User: The target is a cytochrome c domain-containing protein from an Acidobacteriota bacterium.

Target sequence: MKRVCYIFPVLMLAGGLAWSLRTRADEKPDGAALFRSKCSMCHGVDGKGFAAIKTPDFTDPKVQAAITDKEMTAIIKEGKKGTVMAPFADKLKDDEIEALVKFIRSLNSKKNEKEK

Starting nanobody, numbered sequentially along the chain: QVQLQESGGGLVQAGSSLRLACAATGSTFNIVYMGWYRQAPGKQRGMVAIIFINGMTFYADSVKGRFTISRDNAKNTVYLQMNSLKPEDTATYYCHAIAYRYSGDGVRSIDYWGQGTQVTVSS

Predicted complex (target, then binder):
């Protein structure tokens, strides 16, 4: 199981003040962190995918338009036959999958012009 | 820059084994995965086997159970053990690596390919 352990940086901070009261029971999963830890190995840390293993470029608006949220959720839960995309239904809860879908949508329309 | 050098190809009879090796040199610390692809005449280049830096492996259906990819951590070298070879496995085999390059506030994935090594399986 897990483990453990970490430190809680109790005092922050920083300016952060009063958010000490965020109700942790209501806090949504962090989709960016989940994407980085569970997905980025095959989808790239930037979400652009790898052509050699045929993972999609999530920063491309055409890719984003070609798939609905329901289809994206189903692929995360069940994987995609004939590809390297394994199922995650037994490893991720529904709210974690929802957070991942929202994060993947946030990659839409990112510009890459500076890197050309 | 990453440079990839393949070795181990050749002409063998059906049912034989071969072991391919691909050594990576240069700036290898950001490699995400290394893999083997093959291209037969008149066909598109296709994935054969991939191994990620964390050890996770993927295989094409046509080679599962016959081919094994592995990595020697100390040498930045991946191997493809090819058992029970068939004439259909005849192809040029290419080593492939993807590495990240971090620059400023961005990251890019960069593809590297070897020159290829021929594997010919006679019936």

Model: All structures here are computed, as is every verdict on whether an edit strengthens, weakens or preserves binding; none is measured.

User: Does Y33→K in the binder's CDR1 weaken the interaction with the target?

Model: Yes, the predicted interaction weakens. Y33 rests against the target's F50, whereas with lysine the binder has no reliable modelled placement. A flexible, charged chain is probably a poor substitute for a ring beside that phenylalanine. The starting nanobody remains the working design.

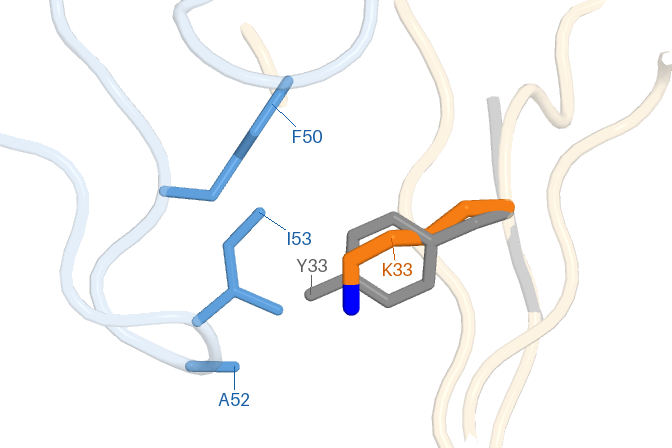
Y33→K is laid onto the earlier pose near the target's F50, A52 and I53, with the old side chain gray, the new one orange and target residues blue. Here and below, any dashes link polar atoms that lie close in one sampled model; a bond that most other predictions lack is treated as absent in the text.

User: Should I expect M56→F in CDR2 to leave binding intact, or change it?

Model: Expect a change for the worse. M56 only grazes the target's M41 and C42, and the phenylalanine variant cannot be placed with confidence. A rigid ring may fit this edge less easily than methionine, though such light contacts say little about the cause. M56 stays.

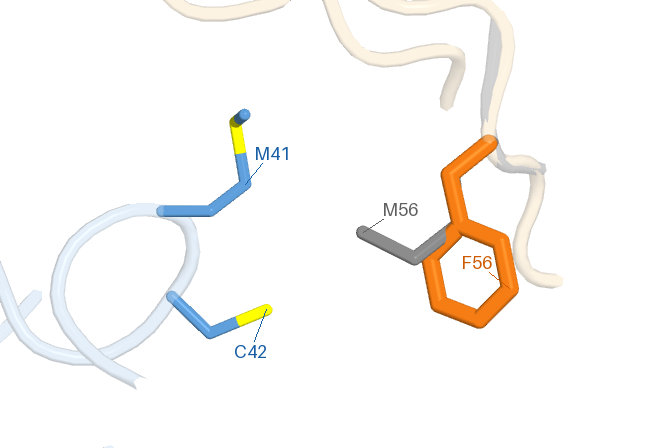
M56→F is overlaid on the earlier pose beside the target's M41 and C42.

User: Comment on whether F52→W in CDR2 favors or disfavors binding.

Model: It strongly favors predicted binding. F52 lies against M41 in a target helix. Tryptophan keeps that contact, extends to the target's C42 and V84, and forms a hydrogen bond to the M41 backbone. The binder's F58 also gains contact with the target's T83. The indole ring offers more surface and an NH donor that phenylalanine lacks, which plausibly explains the gain. This becomes the working design.

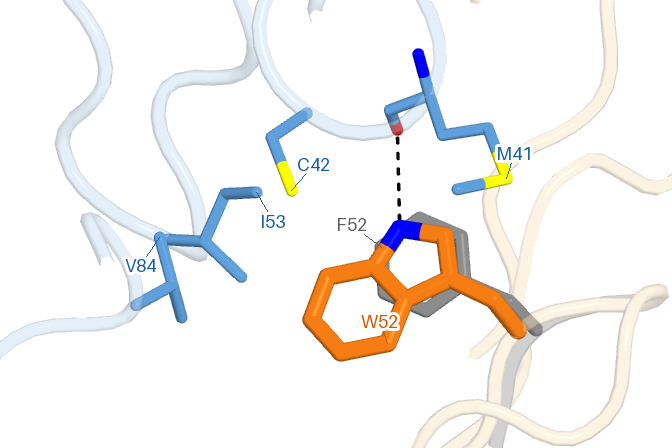
F52→W is shown with the target's M41, C42, I53 and V84.

User: Do F58→Y in CDR2, with Y100→R and V107→I in CDR3, make the binder stick better?

Model: No, predicted binding becomes much worse. In the working design, F58 touches the target's T83 and V84, and V107 touches its V45. Y100 lies against the target's V45 and F50 and hydrogen-bonds to the V45 backbone. The variant has no dependable pose to compare. Putting a charge in place of Y100 is the most drastic chemical change, but this round cannot separate the edits. None is kept.

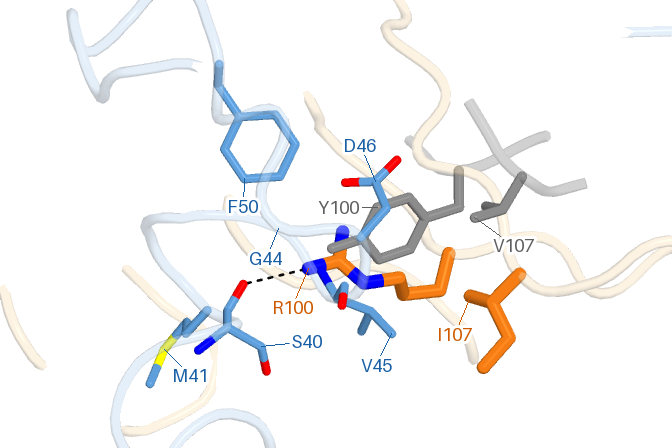
Y100→R and V107→I are shown near the target's S40, M41, G44, V45, D46 and F50.

User: Does N54→R in CDR2 weaken the interaction?

Model: Yes, the prediction is much weaker. The compact, neutral N54 sits against the target's M41, and with arginine no trustworthy arrangement of the complex emerges. A long, charged side chain may be hard to accommodate beside that methionine, close to where the binder's W52 sits. N54 stays.

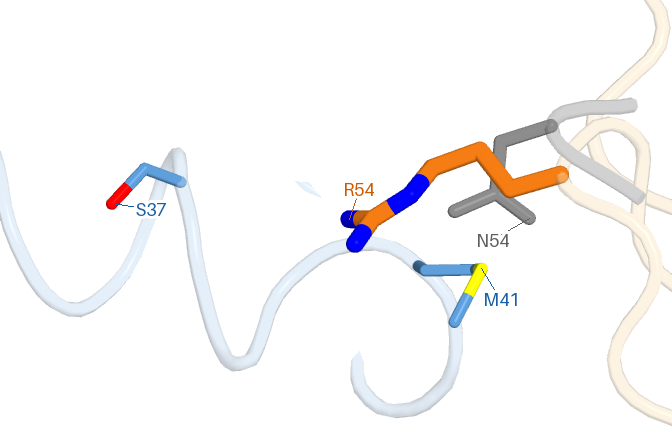
N54→R is shown beside the target's S37 and M41.

User: Should I expect F58→W to leave binding intact, or change it?

Model: Predicted binding changes for the better. Like phenylalanine, tryptophan covers T83 and V84 in a target loop, and it adds a hydrogen bond to the T83 backbone. The binder's framework residue M47 also comes against the target's I53. As at binder position 52, a ring that can both cover nonpolar surface and donate a hydrogen bond seems to suit the site. W58 joins the working design.

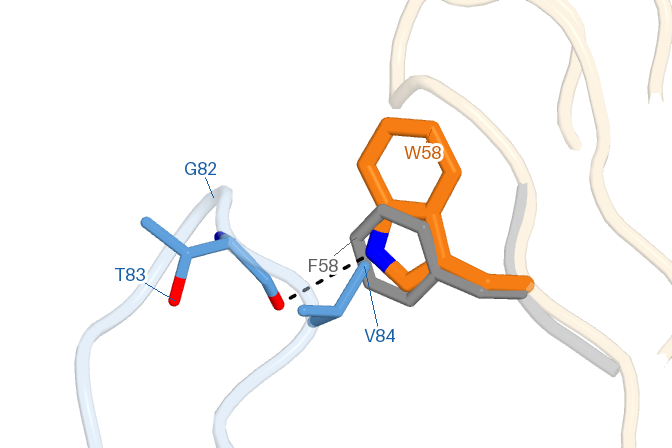
F58→W is shown with the target's G82, T83 and V84.

User: Comment on whether Y33→S, together with D105→W and D111→L in CDR3, favors or disfavors binding.

Model: The set strongly disfavors binding in the prediction. Y33 by now spans the target's F50 and I53, while serine makes no lasting contact. Binder position 105 has no stable contact with either side chain, and L111 settles against the target's A52, which D111 only brushed.

Elsewhere, the binder's V32 loses the target's F50, and W52 loses its hydrogen bond to the target's M41. The binder's M47 and I98 gain contact with the target's K54 and I53, respectively, and Y100 gains a hydrogen bond to the target's S40 backbone. These additions apparently fail to compensate. Losing the ring at 33 is a plausible cause, though not an isolated one, and the edits are dropped.

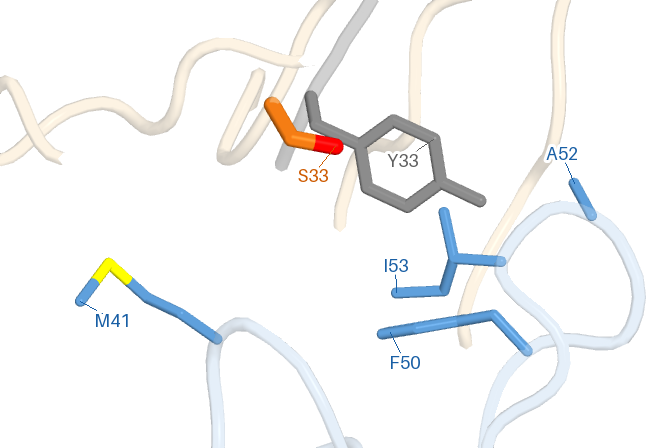
Y33→S is shown near the target's M41, F50, A52 and I53.

User: Does Y100→R on its own make the binder stick better?

Model: No, it makes computed binding far worse. Arginine still touches the target's V45, but the hydrogen bond to that residue's backbone and the contact with the target's F50 both disappear. Although arginine has donors of its own, it seems unable to reproduce tyrosine's combination of a flat ring and a well-placed polar group. This edit alone could account for the earlier loss alongside F58→Y and V107→I, so their effects remain unknown. Y100 stays.

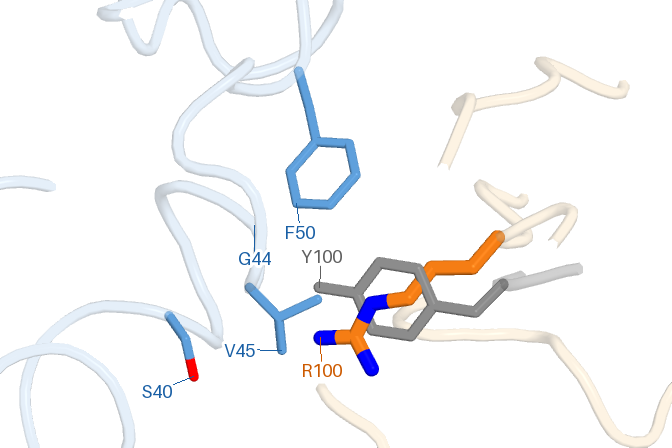
Y100→R is shown with the target's S40, G44, V45 and F50.

User: Does V32→L in CDR1 weaken the interaction?

Model: No, the predicted interaction is essentially unaffected. Valine touches the target's F50, and the longer leucine reaches its M41 as well. Both side chains are nonpolar, and the added contact brings no clear benefit, so the working design keeps V32.

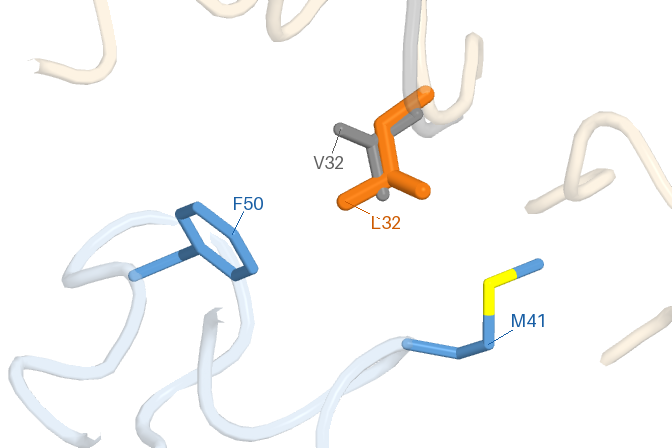
V32→L is shown beside the target's M41 and F50.

User: Should I expect Y33→F, with R108→T and S109→A in CDR3, to leave binding intact, or change it?

Model: Expect a change for the better. F33 covers the target's F50 and I53 just as tyrosine does, suggesting that the hydroxyl is dispensable. A109 touches the target's F50 as serine does, and neither arginine nor threonine at 108 holds a steady contact. The binder's V32 loses its contact with F50.

These contacts do not explain the gain. Removing hydroxyls beside a nonpolar patch could help, as could an indirect effect on CDR3, but no single edit can take the credit. All three enter the working design.

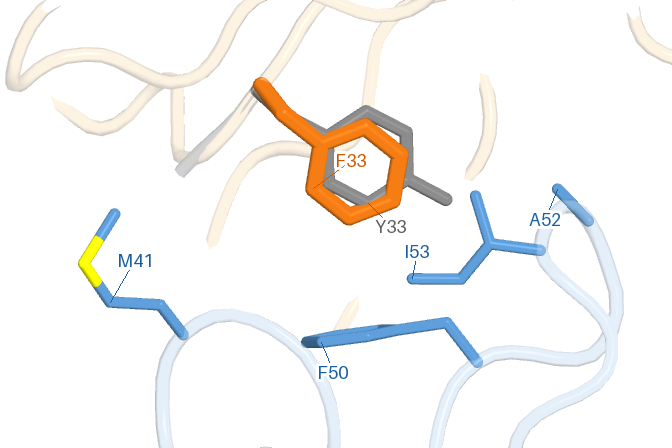
Y33→F is shown with the target's M41, F50, A52 and I53.

User: Comment on whether F33→Y, with I98→L and A109→S in CDR3, favors or disfavors binding.

Model: It does neither, according to the prediction. Binder position 33 still meets the target's F50 and I53, and positions 98 and 109 still meet F50. Restoring both hydroxyls at no evident cost weakens the idea that their removal drove the previous gain. That leaves R108→T as a candidate, although I98→L could be masking a loss here. The working design is unchanged.

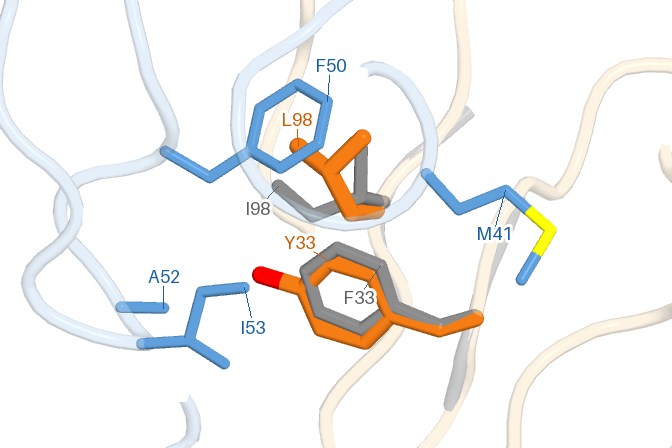
F33→Y and I98→L are shown near the target's M41, F50, A52 and I53.

User: Do F33→L, Y100→F and V107→M make the binder stick better?

Model: No, modelled binding is far worse, and the variant has no convincing pose. F33→L removes the ring that lies against the target's F50 and I53. Y100→F removes the hydroxyl that probably supplies the hydrogen bond to the target's V45 backbone. V107 only skims the target's V45 and D46, making the first two edits likelier suspects, but their shares cannot be separated. None is carried forward.

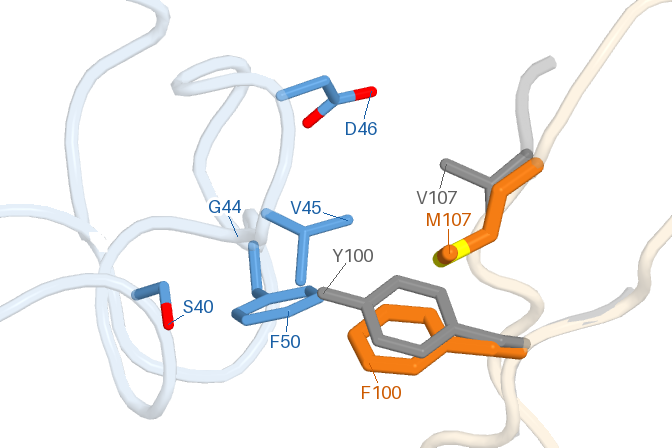
Y100→F and V107→M are laid onto the earlier pose near the target's S40, G44, V45, D46 and F50.

User: Do V32→M and F33→L, with I50→A in CDR2, weaken the interaction?

Model: Yes, the predicted interaction weakens greatly. L33 keeps the target's I53 but loses its F50, and shortening the binder's I50 to alanine gives up that residue's contact with I53. M32 presses against the target's M41, which valine hardly reached. The binder's M47 and V107 gain contact with the target's V84 and V45, respectively, and Y100 gains a hydrogen bond to the target's S40 backbone. Thinner coverage of the target's F50 and I53 probably outweighs these additions. The working design stays as it is.

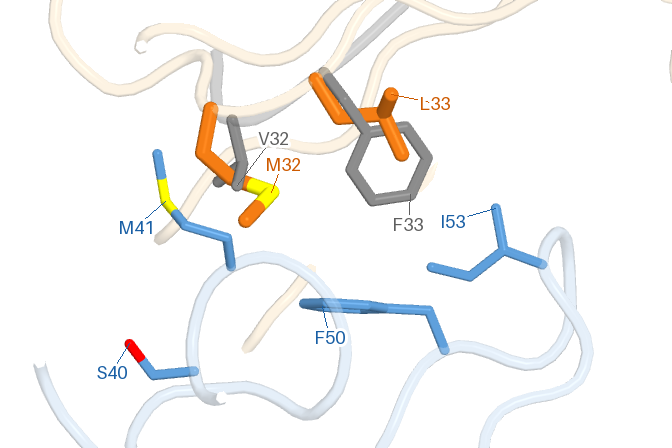
F33→L and V32→M are shown with the target's S40, M41, F50 and I53.

User: Should I expect F33→L, I98→N and D111→N to leave binding intact, or change it?

Model: Expect a large change for the worse, with no reliable placement of the binder. F33 and I98 both lie against the target's F50, so the set removes a ring and introduces a polar amide at the same nonpolar patch. D111 has only a faint contact with the target's A52. Every variant with L33 so far fares badly, which fits a preference for a ring, though each carries other edits too. These edits are discarded.

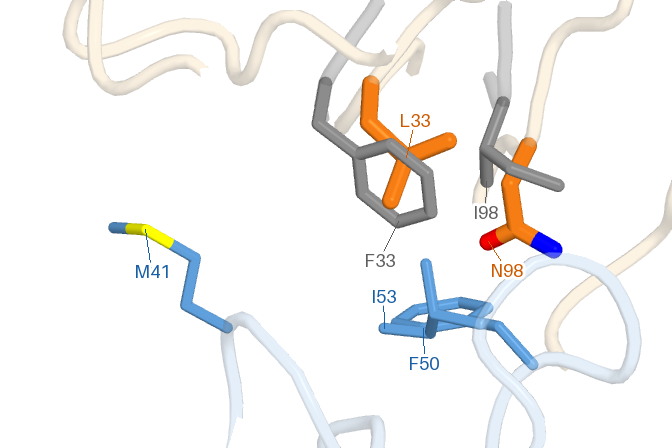
F33→L and I98→N are shown near the target's M41, F50 and I53.

User: Comment on whether V32→L favors or disfavors binding in the present working design.

Model: It does neither, as predicted before. Here V32 only brushes the target's M41, while leucine rests on the target's F50 and the binder's M56 gains contact with M41. In both backgrounds leucine adds contact without a clear gain, suggesting that position 32 is peripheral. V32 stays.

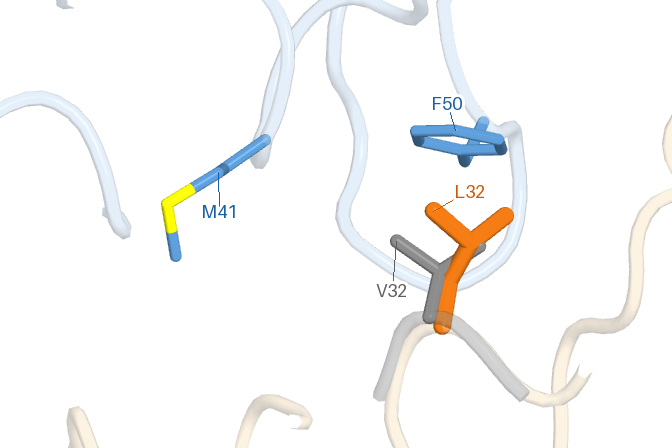
V32→L is shown with the target's M41 and F50.

User: Does W52→F make the binder stick better?

Model: No, it makes predicted binding much worse. Phenylalanine still touches the target's M41 and C42 and reaches its I53, but loses V84 and the hydrogen bond to the M41 backbone. The binder's M47 and H96 also lose contact with the target's I53 and A52, respectively. The reversal supports the inference that the indole's size and NH help seat the whole binder. W52 stays.

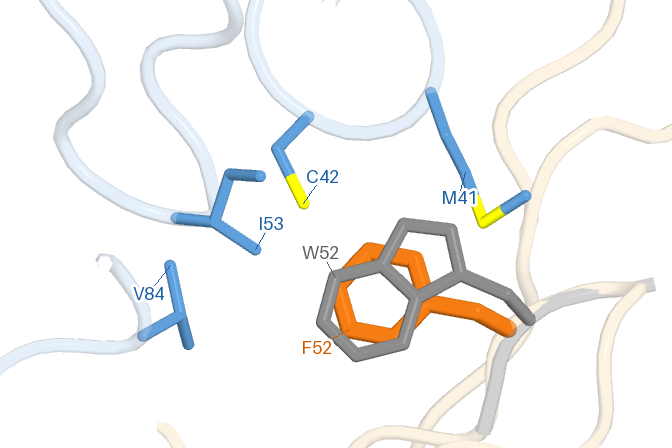
W52→F is shown beside the target's M41, C42, I53 and V84.

User: Does S103→T in CDR3 weaken the interaction?

Model: No, the computed interaction is about the same. Neither side chain makes a persistent contact with the target, so the extra methyl group probably has little to act on. S103 stays.

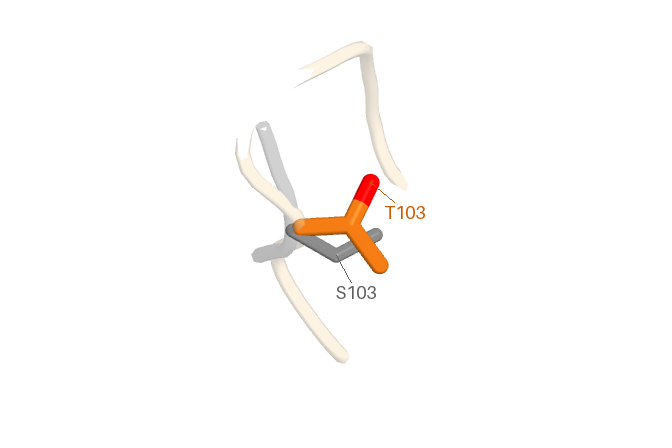
S103→T is shown with no target residue close enough to be drawn.

User: Which design is best overall, and what does this target want from a binder?

Model: The best is the working design carrying Y33→F, F52→W, F58→W, R108→T and S109→A. It is predicted to bind far better than the starting nanobody, with moderate confidence in its modelled interface.

Final sequence: QVQLQESGGGLVQAGSSLRLACAATGSTFNIVFMGWYRQAPGKQRGMVAIIWINGMTWYADSVKGRFTISRDNAKNTVYLQMNSLKPEDTATYYCHAIAYRYSGDGVTAIDYWGQGTQVTVSS

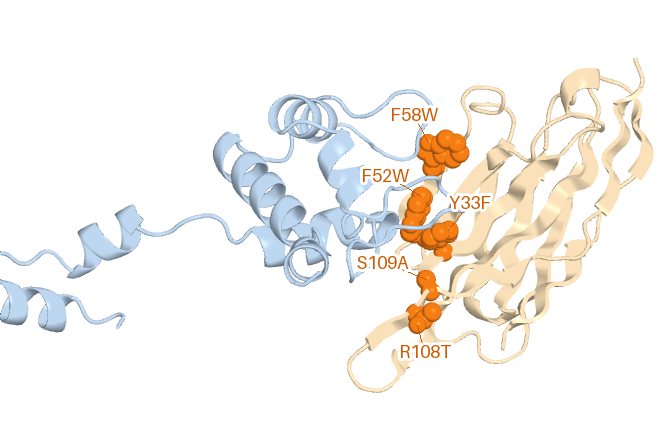
The final complex shows the target in pale blue and the binder in pale orange, with side chains that differ from the start as orange spheres.

The predictions favor aromatic side chains that cover nonpolar target surface while hydrogen-bonding to its backbone. On the binder, that means tryptophan at 52 for the target's M41, C42 and V84, tryptophan at 58 for its T83 and V84, and tyrosine at 100 for its V45 and F50. Single edits support each choice, most strongly at 52 and 100.

They also favor good coverage of the target's F50 and I53 loop. Binder position 33 takes phenylalanine or tyrosine, position 98 appears to accept isoleucine or leucine, and position 109 alanine or serine. The binder's M47 and I50 lie against the target's I53, while H96 and the framework's Y37 meet its A52, with Y37 bonding to the backbone. The individual importance of those supporting residues is untested.

The predictions disfavor long, positively charged side chains at binder positions 33, 54 and 100, phenylalanine at 52 or 56, and combinations that thin the packing around the target's F50 and I53. The conservative swaps tried at binder positions 32 and 103 change little, and extra contacts are favored most clearly when the existing ring contacts and backbone hydrogen bonds survive.